Biochemist: What is the target, and where does the antibody sit on it?

Structural biologist: It is a BMERB domain-containing protein from Caenorhabditis, possibly just one domain of it. The site is helical, with hydrophobic side chains set among charged and polar ones. Every structure and every change in binding we discuss is a computed prediction, not an observation.

Biochemist: The target sequence is: MSIDRGRSGTMERRQRLHDLVDLREELRDLQANLEHEELRFADAVKKRSSIMNRTDQEDSEDEDHFLESLRITEENIHSHRQKIMEIQGKIIDKKESILSLEILVKLEENR

The starting antibody Fv is: VH: EVQLVESGGGLVQPGGSLRLSCAASGYTLSDYYTHWVRQAPGKGLEWIGGIYPKKGRIIFSPKFKGRFTISADTSKNTAYLQMNSLRAEDTAVYYCARRQPAGYFDYWGQGTLVTVSS VL: DIQMTQSPSSLSASVGDRVTITCRASSSQDIGIIHWYQQKPGKAPKLLIYSAFFLQSGVPSRFSGSRSGTDFTLTISSLQPEDFATYYCQQVNYTTTFGQGTKVEIK

Backbone model:
């Protein structure tokens, strides 16, 4: 009777500690992905500035290429912004999950 | 159109209780966190906590544990803040707000005033 | 335990001035995400900038956000009469903390 309760509680605690390790690894991966997307966003903004600083085009084909390059760059900036927001949301959700599980594990330690 | 409307504020004596309501329209309340934020007269914003009905999550500021509880009725598209054992320092305008996943509040109600006075 | 210190507490400026408001995280490894709000007297707060940098839909382009280390900045490039308000930063980690606010008064 007491052995079964101890073994069941020990297995539950070990599973929760394992889950915490997994959640923390996932959080680190999300944070690395966020840093990567932030760098891509900054690069896209720099490219926009480079395109905007070009001067004097001789013909309409140059203007068409300029406008298309700017359009593509704006689409990239928007895409990176959306990815940053999505990753940030996942980071907050993961932190909330980790906190909830840490509290539960801590309560089990004090019993 | 997304809209949040608080109700249930008023004058209450110290030690009393109030339940505030946050009725949402234009979206499904259970798909988002709904948060409560208060503001004492002449003071700044103070976060209380929030509820995310789909995930069964409730989070609180460490300052408010014990006297306040947060719940939701998804059939009424409404969140609630239950306040018990009210004190003078709980006098404030109480807002509800919808939280986006990145943690910002994109829609707020207009607030409901709670006055705790003998 | 992250504290957010917002400065200045108040300022007075003329129409057309460049206004800068700073929100500083106490030194911590995990600062979280910063958002900015405007609140006019008797009104609910209104989101201006989310994720430190991104302008909310319908917000004038004179508003911008930036970051340097633990310092987050809200800038109004050319102050308008309708910008009289109190401004708050919000820090999100797994809980939320607001800065104490900056009251902007128009001369």
């Amino acid at each position: 009777m007491s052995i079964d309760r101890g073994r069941s509680g020990t297995m539950e605690r070990r599973q929760r500690l394992h889950d915490l390790v997994d959640l923390r690894e996932e959080l680190r991966d999300l944070q690395a992905n966020l840093e990567h997307e932030e760098l891509r966003f900054a690069d896209a903004v720099k490219k926009r500035s480079s395109i905007m600083n070009r001067t004097d085009q001789e013909d309409s084909e140059d203007e068409d290429h300029f406008l298309e390059s700017l359009r593509i760059t704006e689409e990239n900036i928007h895409s990176h912004r959306q990815k940053i927001m999505e990753i940030q949301g996942k980071i907050i959700d993961k932190k909330e999950s980790i906190l909830s599980l840490e509290i539960l594990v801590k309560l089990e330690e004090n019993r | 159109e997304v809209q949040l409307v608080e109700s249930g504020g008023g004058l209450v004596q110290p030690g009393g209780s109030l339940r505030l309501s946050c009725a949402a329209s234009g979206y499904t309340l259970s798909d988002y966190y709904t948060h409560w934020v208060r503001q004492a007269p002449g003071k700044g914003l103070e976060w209380i906590g929030g509820i995310y009905p789909k995930k069964g999550r409730i989070i609180f500021s460490p300052k408010f544990k014990g006297r306040f509880t947060i719940s939701a009725d998804t059939s009424k598209n409404t969140a609630y803040l239950q306040m018990n054992s009210l004190r003078a320092e709980d006098t404030a305008v109480y807002y509800c707000a919808r939280r986006q996943p990145a943690g910002y509040f994109d829609y707020w109600g207009q607030g409901t005033l709670v006055t705790v006075s003998s | 335990d992250i504290q957010m210190t917002q400065s200045p507490s108040s300022l007075s400026a003329s129409v057309g001035d460049r206004v800068t408001i700073t929100c500083r995280a106490s030194s911590s490894q995990d600062i979280g995400i910063i958002h900015w709000y405007q609140q006019k007297p008797g009104k609910a707060p209104k989101l201006l900038i989310y994720s430190a940098f991104f302008l909310q839909s319908g917000v004038p382009s004179r508003f911008s956000g930036s970051r340097s280390g633990t310092d987050f900045t809200l800038t109004i490039s050319s102050l308008q009469p309708e910008d009289f308000a109190t401004y708050y930063c919000q820090q999100v980690n797994y809980t939320t903390t607001f800065g104490q606010g900056t009251k902007v008064e128009i001369k």

Numbering runs sequentially along each chain. What touches what?

Structural biologist: Heavy Y33, K55, R57 and R99 gather around the target's D93, E96 and S97. The light chain covers a largely nonpolar stretch that includes target F41, I84, M85 and I92, and makes polar contacts with target Q88 and K95.

Biochemist: What does light Q29E do in the first round?

Structural biologist: Predicted binding is essentially unchanged. Neither glutamine nor glutamate holds a lasting contact with the target from this CDR-L1 position, so the new charge has no evident partner. We keep the starting design.

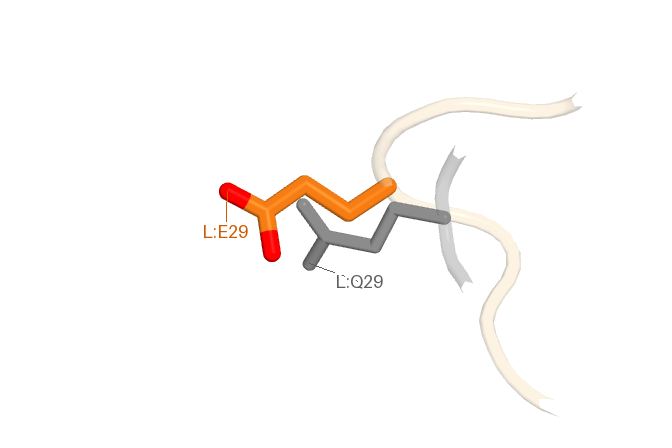
Light Q29E, with no target residue near enough to draw; close-ups show the old side chain in gray, the new one in orange and target residues in blue. Dashes in these pictures mark polar contacts in a single prediction; the discussion ignores those that don't recur across predictions.

Biochemist: And heavy Y33R, in CDR-H1?

Structural biologist: That is a large predicted loss. The tyrosine both hydrogen-bonds to target E96 and lies against it, while the arginine variant cannot be placed reliably on the target. A positive charge looks attractive beside a glutamate, but heavy R57 and R99 already pair with E96. Another arginine may crowd them while giving up the ring's packing.

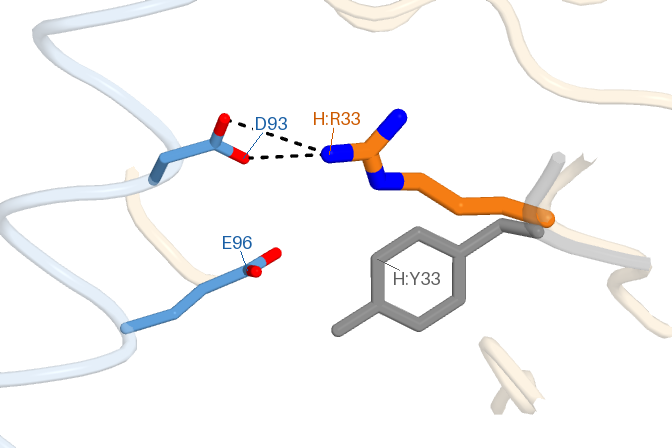
Heavy Y33R, with target D93 and E96.

Biochemist: What about heavy G103K, in CDR-H3?

Structural biologist: It also brings a large predicted loss. The glycine only grazes target I92, and with lysine there is no dependable model of the complex. There may be no room for a long side chain, or the loop may need glycine's backbone freedom.

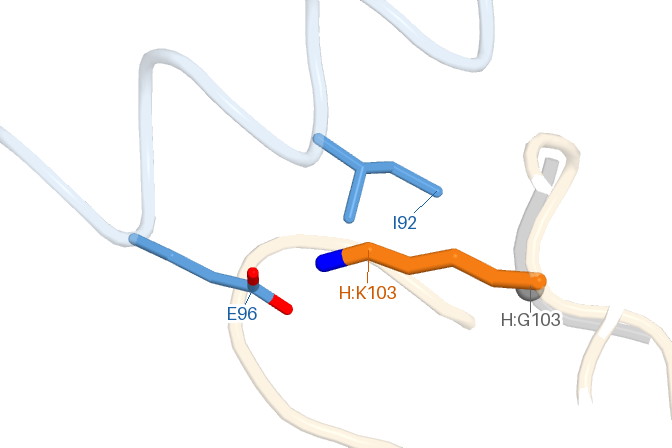
Heavy G103K overlaid on the earlier design's pose, with target I92 and E96.

Biochemist: How does light D30L fare?

Structural biologist: The predicted loss is large. This CDR-L1 aspartate forms a salt bridge with target K95, and the leucine variant finds no convincing placement. Leucine cannot answer the lysine's charge, which suggests that the pairing helps anchor the loop.

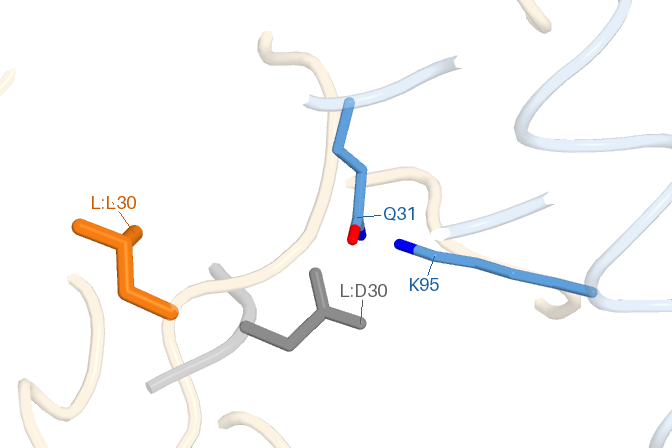
Light D30L set onto the earlier design's pose, with target Q31 and K95.

Biochemist: Still in CDR-L1, what happens with light I34Y?

Structural biologist: We get a predicted gain. Neither isoleucine nor tyrosine makes steady contact with the target, but new contacts appear elsewhere. Light F53 settles against target E38 and F41, and light R67, in the framework, forms a salt bridge with E38. The larger ring may reposition its neighbours, though that is an inference. With I34Y, this becomes the best design so far.

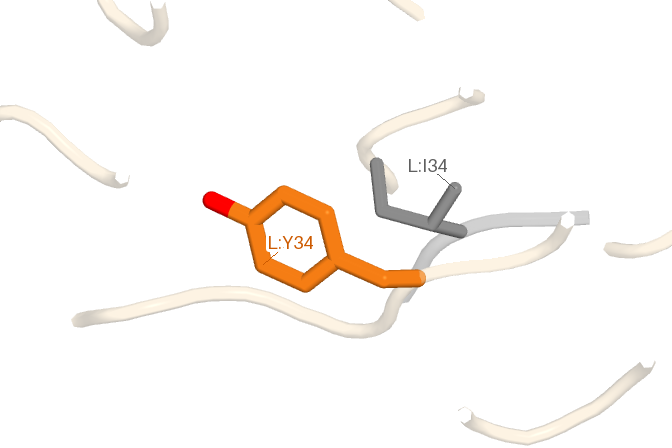
Light I34Y, with no target residue close enough to be shown.

Biochemist: Building on that, what does light S51L give?

Structural biologist: A large predicted loss. The CDR-L2 serine hydrogen-bonds to target Q88, and the leucine version has no trustworthy bound arrangement. Leucine removes the hydroxyl and adds bulk, and either could matter.

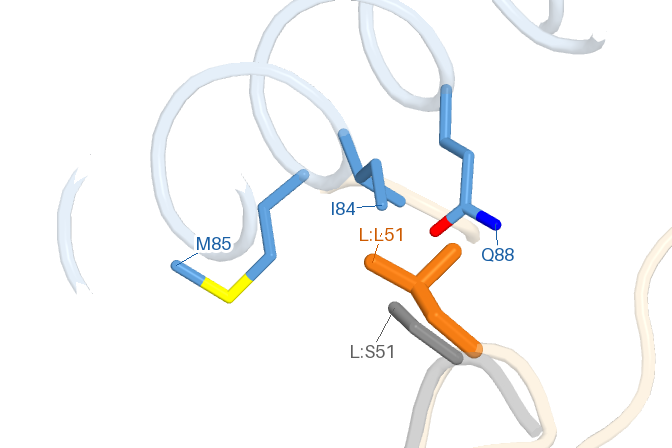
Light S51L superimposed on the earlier design's pose, with target I84, M85 and Q88.

Biochemist: And light F54P, in the same loop?

Structural biologist: Here too the prediction is a large loss. The phenylalanine rests across target F41, R81, I84 and M85, whereas proline offers only a backbone hydrogen bond to R81. Light F53 picks up R81 and I84 but leaves E38, and light R67 loses its salt bridge to E38. The broad ring seems to suit this greasy patch, and proline may distort the loop as well.

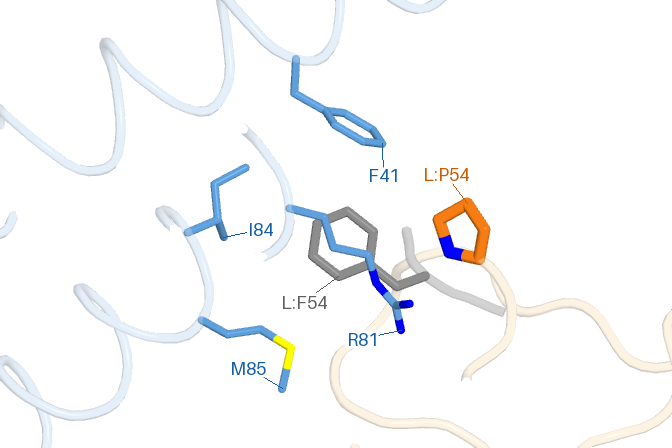
Light F54P, with target F41, R81, I84 and M85.

Biochemist: What about light Y50D, in the framework?

Structural biologist: It comes out as a predicted loss. The tyrosine lies against target M85, and aspartate trades that for a salt bridge with target R81. Light D30 gains a hydrogen bond to target Q31, while light Y94 loses touch with target L99. Apparently the new polar contacts do not repay the lost nonpolar packing.

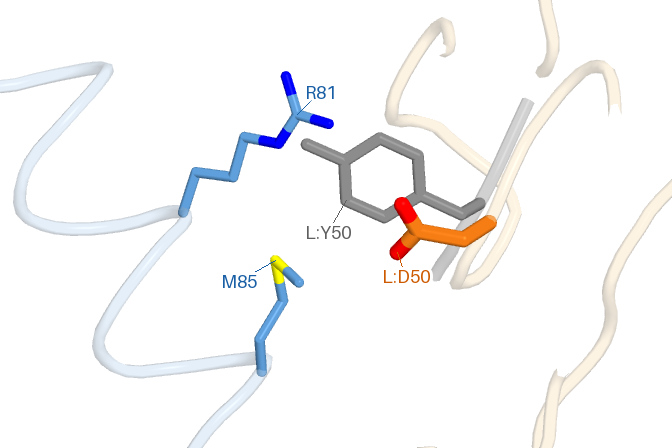
Light Y50D, with target R81 and M85.

Biochemist: Moving to CDR-L3, how does light T96I do?

Structural biologist: It yields a predicted gain. Neither threonine nor isoleucine engages the target steadily. Elsewhere, heavy I59 comes to rest against target E96, light D30 hydrogen-bonds to target Q31, and light Y94 shifts from target L99 to I98. A more hydrophobic side chain may settle the loop differently, but the contacts do not show how. The best design so far now carries light I34Y and T96I.

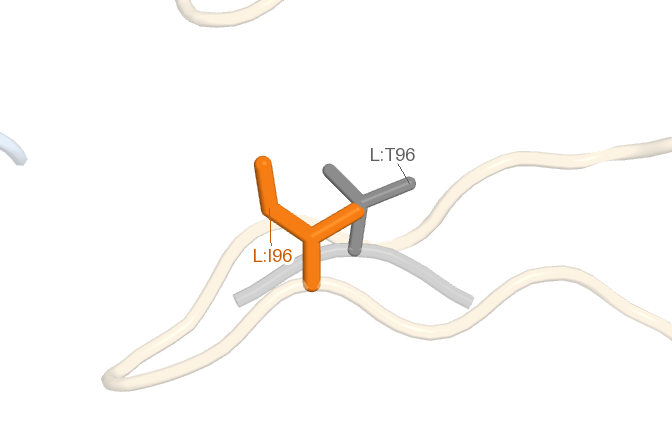
Light T96I, with no target residue within drawing range.

Biochemist: What does light N93E do on that background?

Structural biologist: The result is a predicted loss. This CDR-L3 asparagine hydrogen-bonds to target K95. Glutamate might be expected to form a salt bridge, yet it only brushes K95 and I92. Light Y94 gains contact with target E96 and L99, but heavy K55 loses target D93, light D30 loses target Q31, and light R67 loses a salt bridge with target E35. The longer side chain may have the wrong geometry, or its charge may sit poorly with light D30 already serving K95.

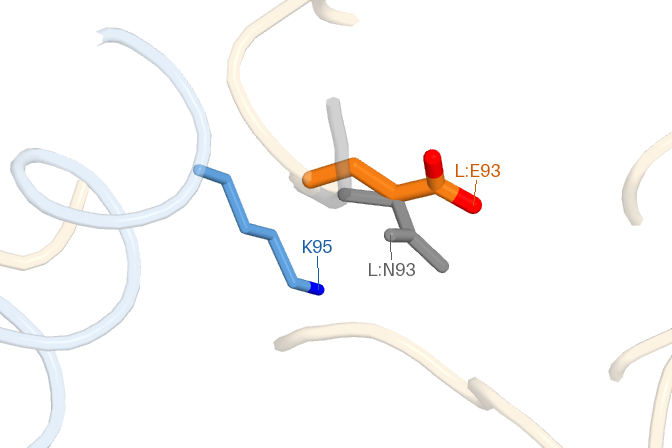
Light N93E, with target K95.

Biochemist: And its neighbour, with light Y94Q?

Structural biologist: That is a predicted loss as well. The tyrosine nestles against target K95 and I98, while glutamine hardly reaches K95. The hydrogen bond from light D30 to target Q31 also goes. A flexible polar side chain is probably a poor substitute for a ring against isoleucine and the carbon stretch of lysine.

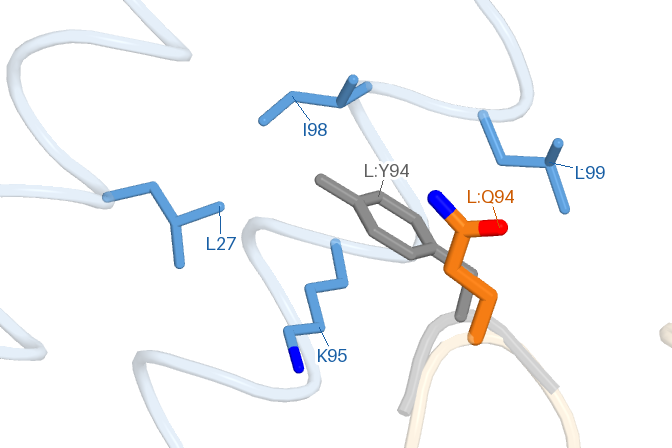
Light Y94Q, with target L27, K95, I98 and L99.

Biochemist: What happens with light S51H?

Structural biologist: A large loss is predicted. The serine's hydrogen bond to target Q88 gives way to a complex that cannot be modelled with confidence. Histidine can form hydrogen bonds, yet it fares as poorly as leucine, so small size is the likely requirement here.

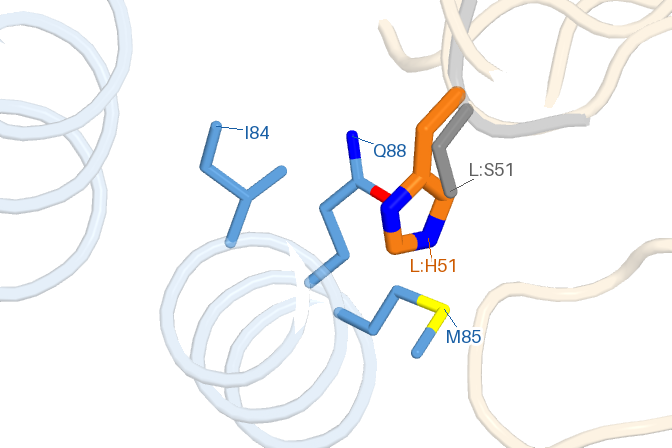
Light S51H placed on the earlier design's pose, with target I84, M85 and Q88.

Biochemist: And heavy R99N, in CDR-H3?

Structural biologist: It produces a large predicted loss. The arginine makes a salt bridge with target E96, and the asparagine variant has no reliable position on the target. Being shorter and neutral, asparagine presumably supplies neither the reach nor the charge.

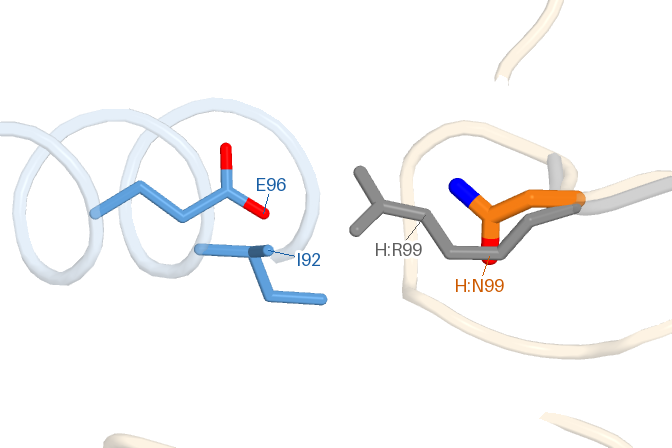
Heavy R99N overlaid on the earlier design's pose, with target I92 and E96.

Biochemist: How about light Y94I?

Structural biologist: This round gives a predicted loss. Isoleucine keeps the contact with target K95 but touches L99 instead of I98. Heavy I59 leaves target E96, light D30 loses target Q31, and light R67 loses target E35. Taken with glutamine, this suggests that tyrosine's size and flat shape matter, and that hydrophobicity alone is not enough.

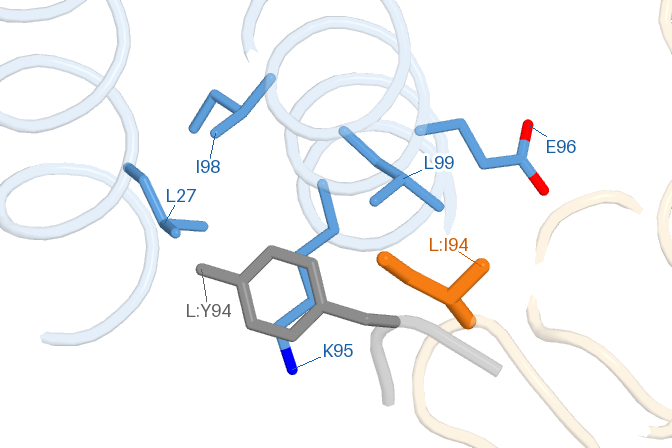
Light Y94I, with target L27, K95, E96, I98 and L99.

Biochemist: What does light S51L do now that light T96I is present?

Structural biologist: It is again a large predicted loss. Serine hydrogen-bonds to target Q88, and leucine once more leaves the binding arrangement unresolved. The CDR-L3 edit does not appear to make room for it.

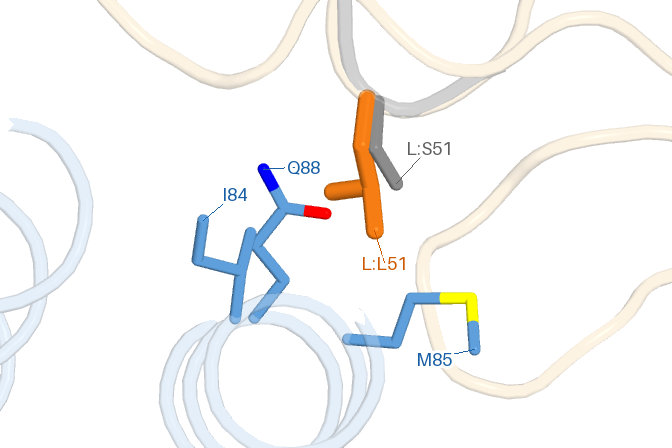
Light S51L laid over the earlier design's pose, with target I84, M85 and Q88.

Biochemist: And heavy I59H, in CDR-H2?

Structural biologist: Predicted binding stays about level. Histidine lies against target E96 just as isoleucine does. Heavy Y104 gains contact with target M85 while heavy K55 loses its salt bridge with target D93, and these may offset each other. The edit is not carried forward.

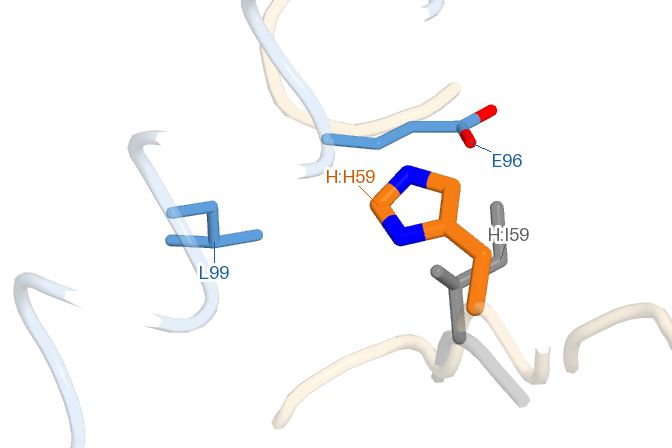
Heavy I59H, with target E96 and L99.

Biochemist: Which design is the best overall?

Structural biologist: The one with light I34Y and light T96I. It shows a large predicted gain over the start, and its interface is modelled with confidence. Its sequence is: VH: EVQLVESGGGLVQPGGSLRLSCAASGYTLSDYYTHWVRQAPGKGLEWIGGIYPKKGRIIFSPKFKGRFTISADTSKNTAYLQMNSLRAEDTAVYYCARRQPAGYFDYWGQGTLVTVSS VL: DIQMTQSPSSLSASVGDRVTITCRASSSQDIGIYHWYQQKPGKAPKLLIYSAFFLQSGVPSRFSGSRSGTDFTLTISSLQPEDFATYYCQQVNYTITFGQGTKVEIK

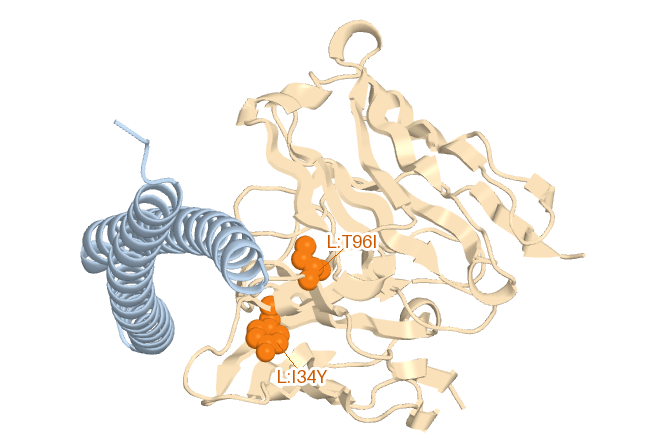
The whole final complex, with the target in pale blue, the binder in pale orange and the side chains that differ from the start as orange spheres.

Biochemist: So what does this target want from a binder?

Structural biologist: Around target E96, the predictions favor a tyrosine at heavy 33 and a long positive side chain at heavy 99. Heavy K55 and R57 add salt bridges to that acidic patch, though neither is tested by an edit. Heavy 59 accepts isoleucine or histidine, and heavy 103 does better as glycine than as lysine.

On the light chain, they favor aromatic rings at 50 and 54 over the patch around target M85, and a small serine at 51 facing target Q88. Target K95 is best met by aspartate at light 30, asparagine at light 93 and tyrosine at light 94. Both predicted gains come from positions without steady target contact, light Y34 and I96, which seem to help other residues engage, including light F53 and R67 near target E38.

The predictions argue against bulk at light 51, removing the charge at light 30 or heavy 99, and replacing the contacting rings. They also argue against adding a charge simply because an opposite one lies nearby, as with heavy Y33R, light Y50D and light N93E.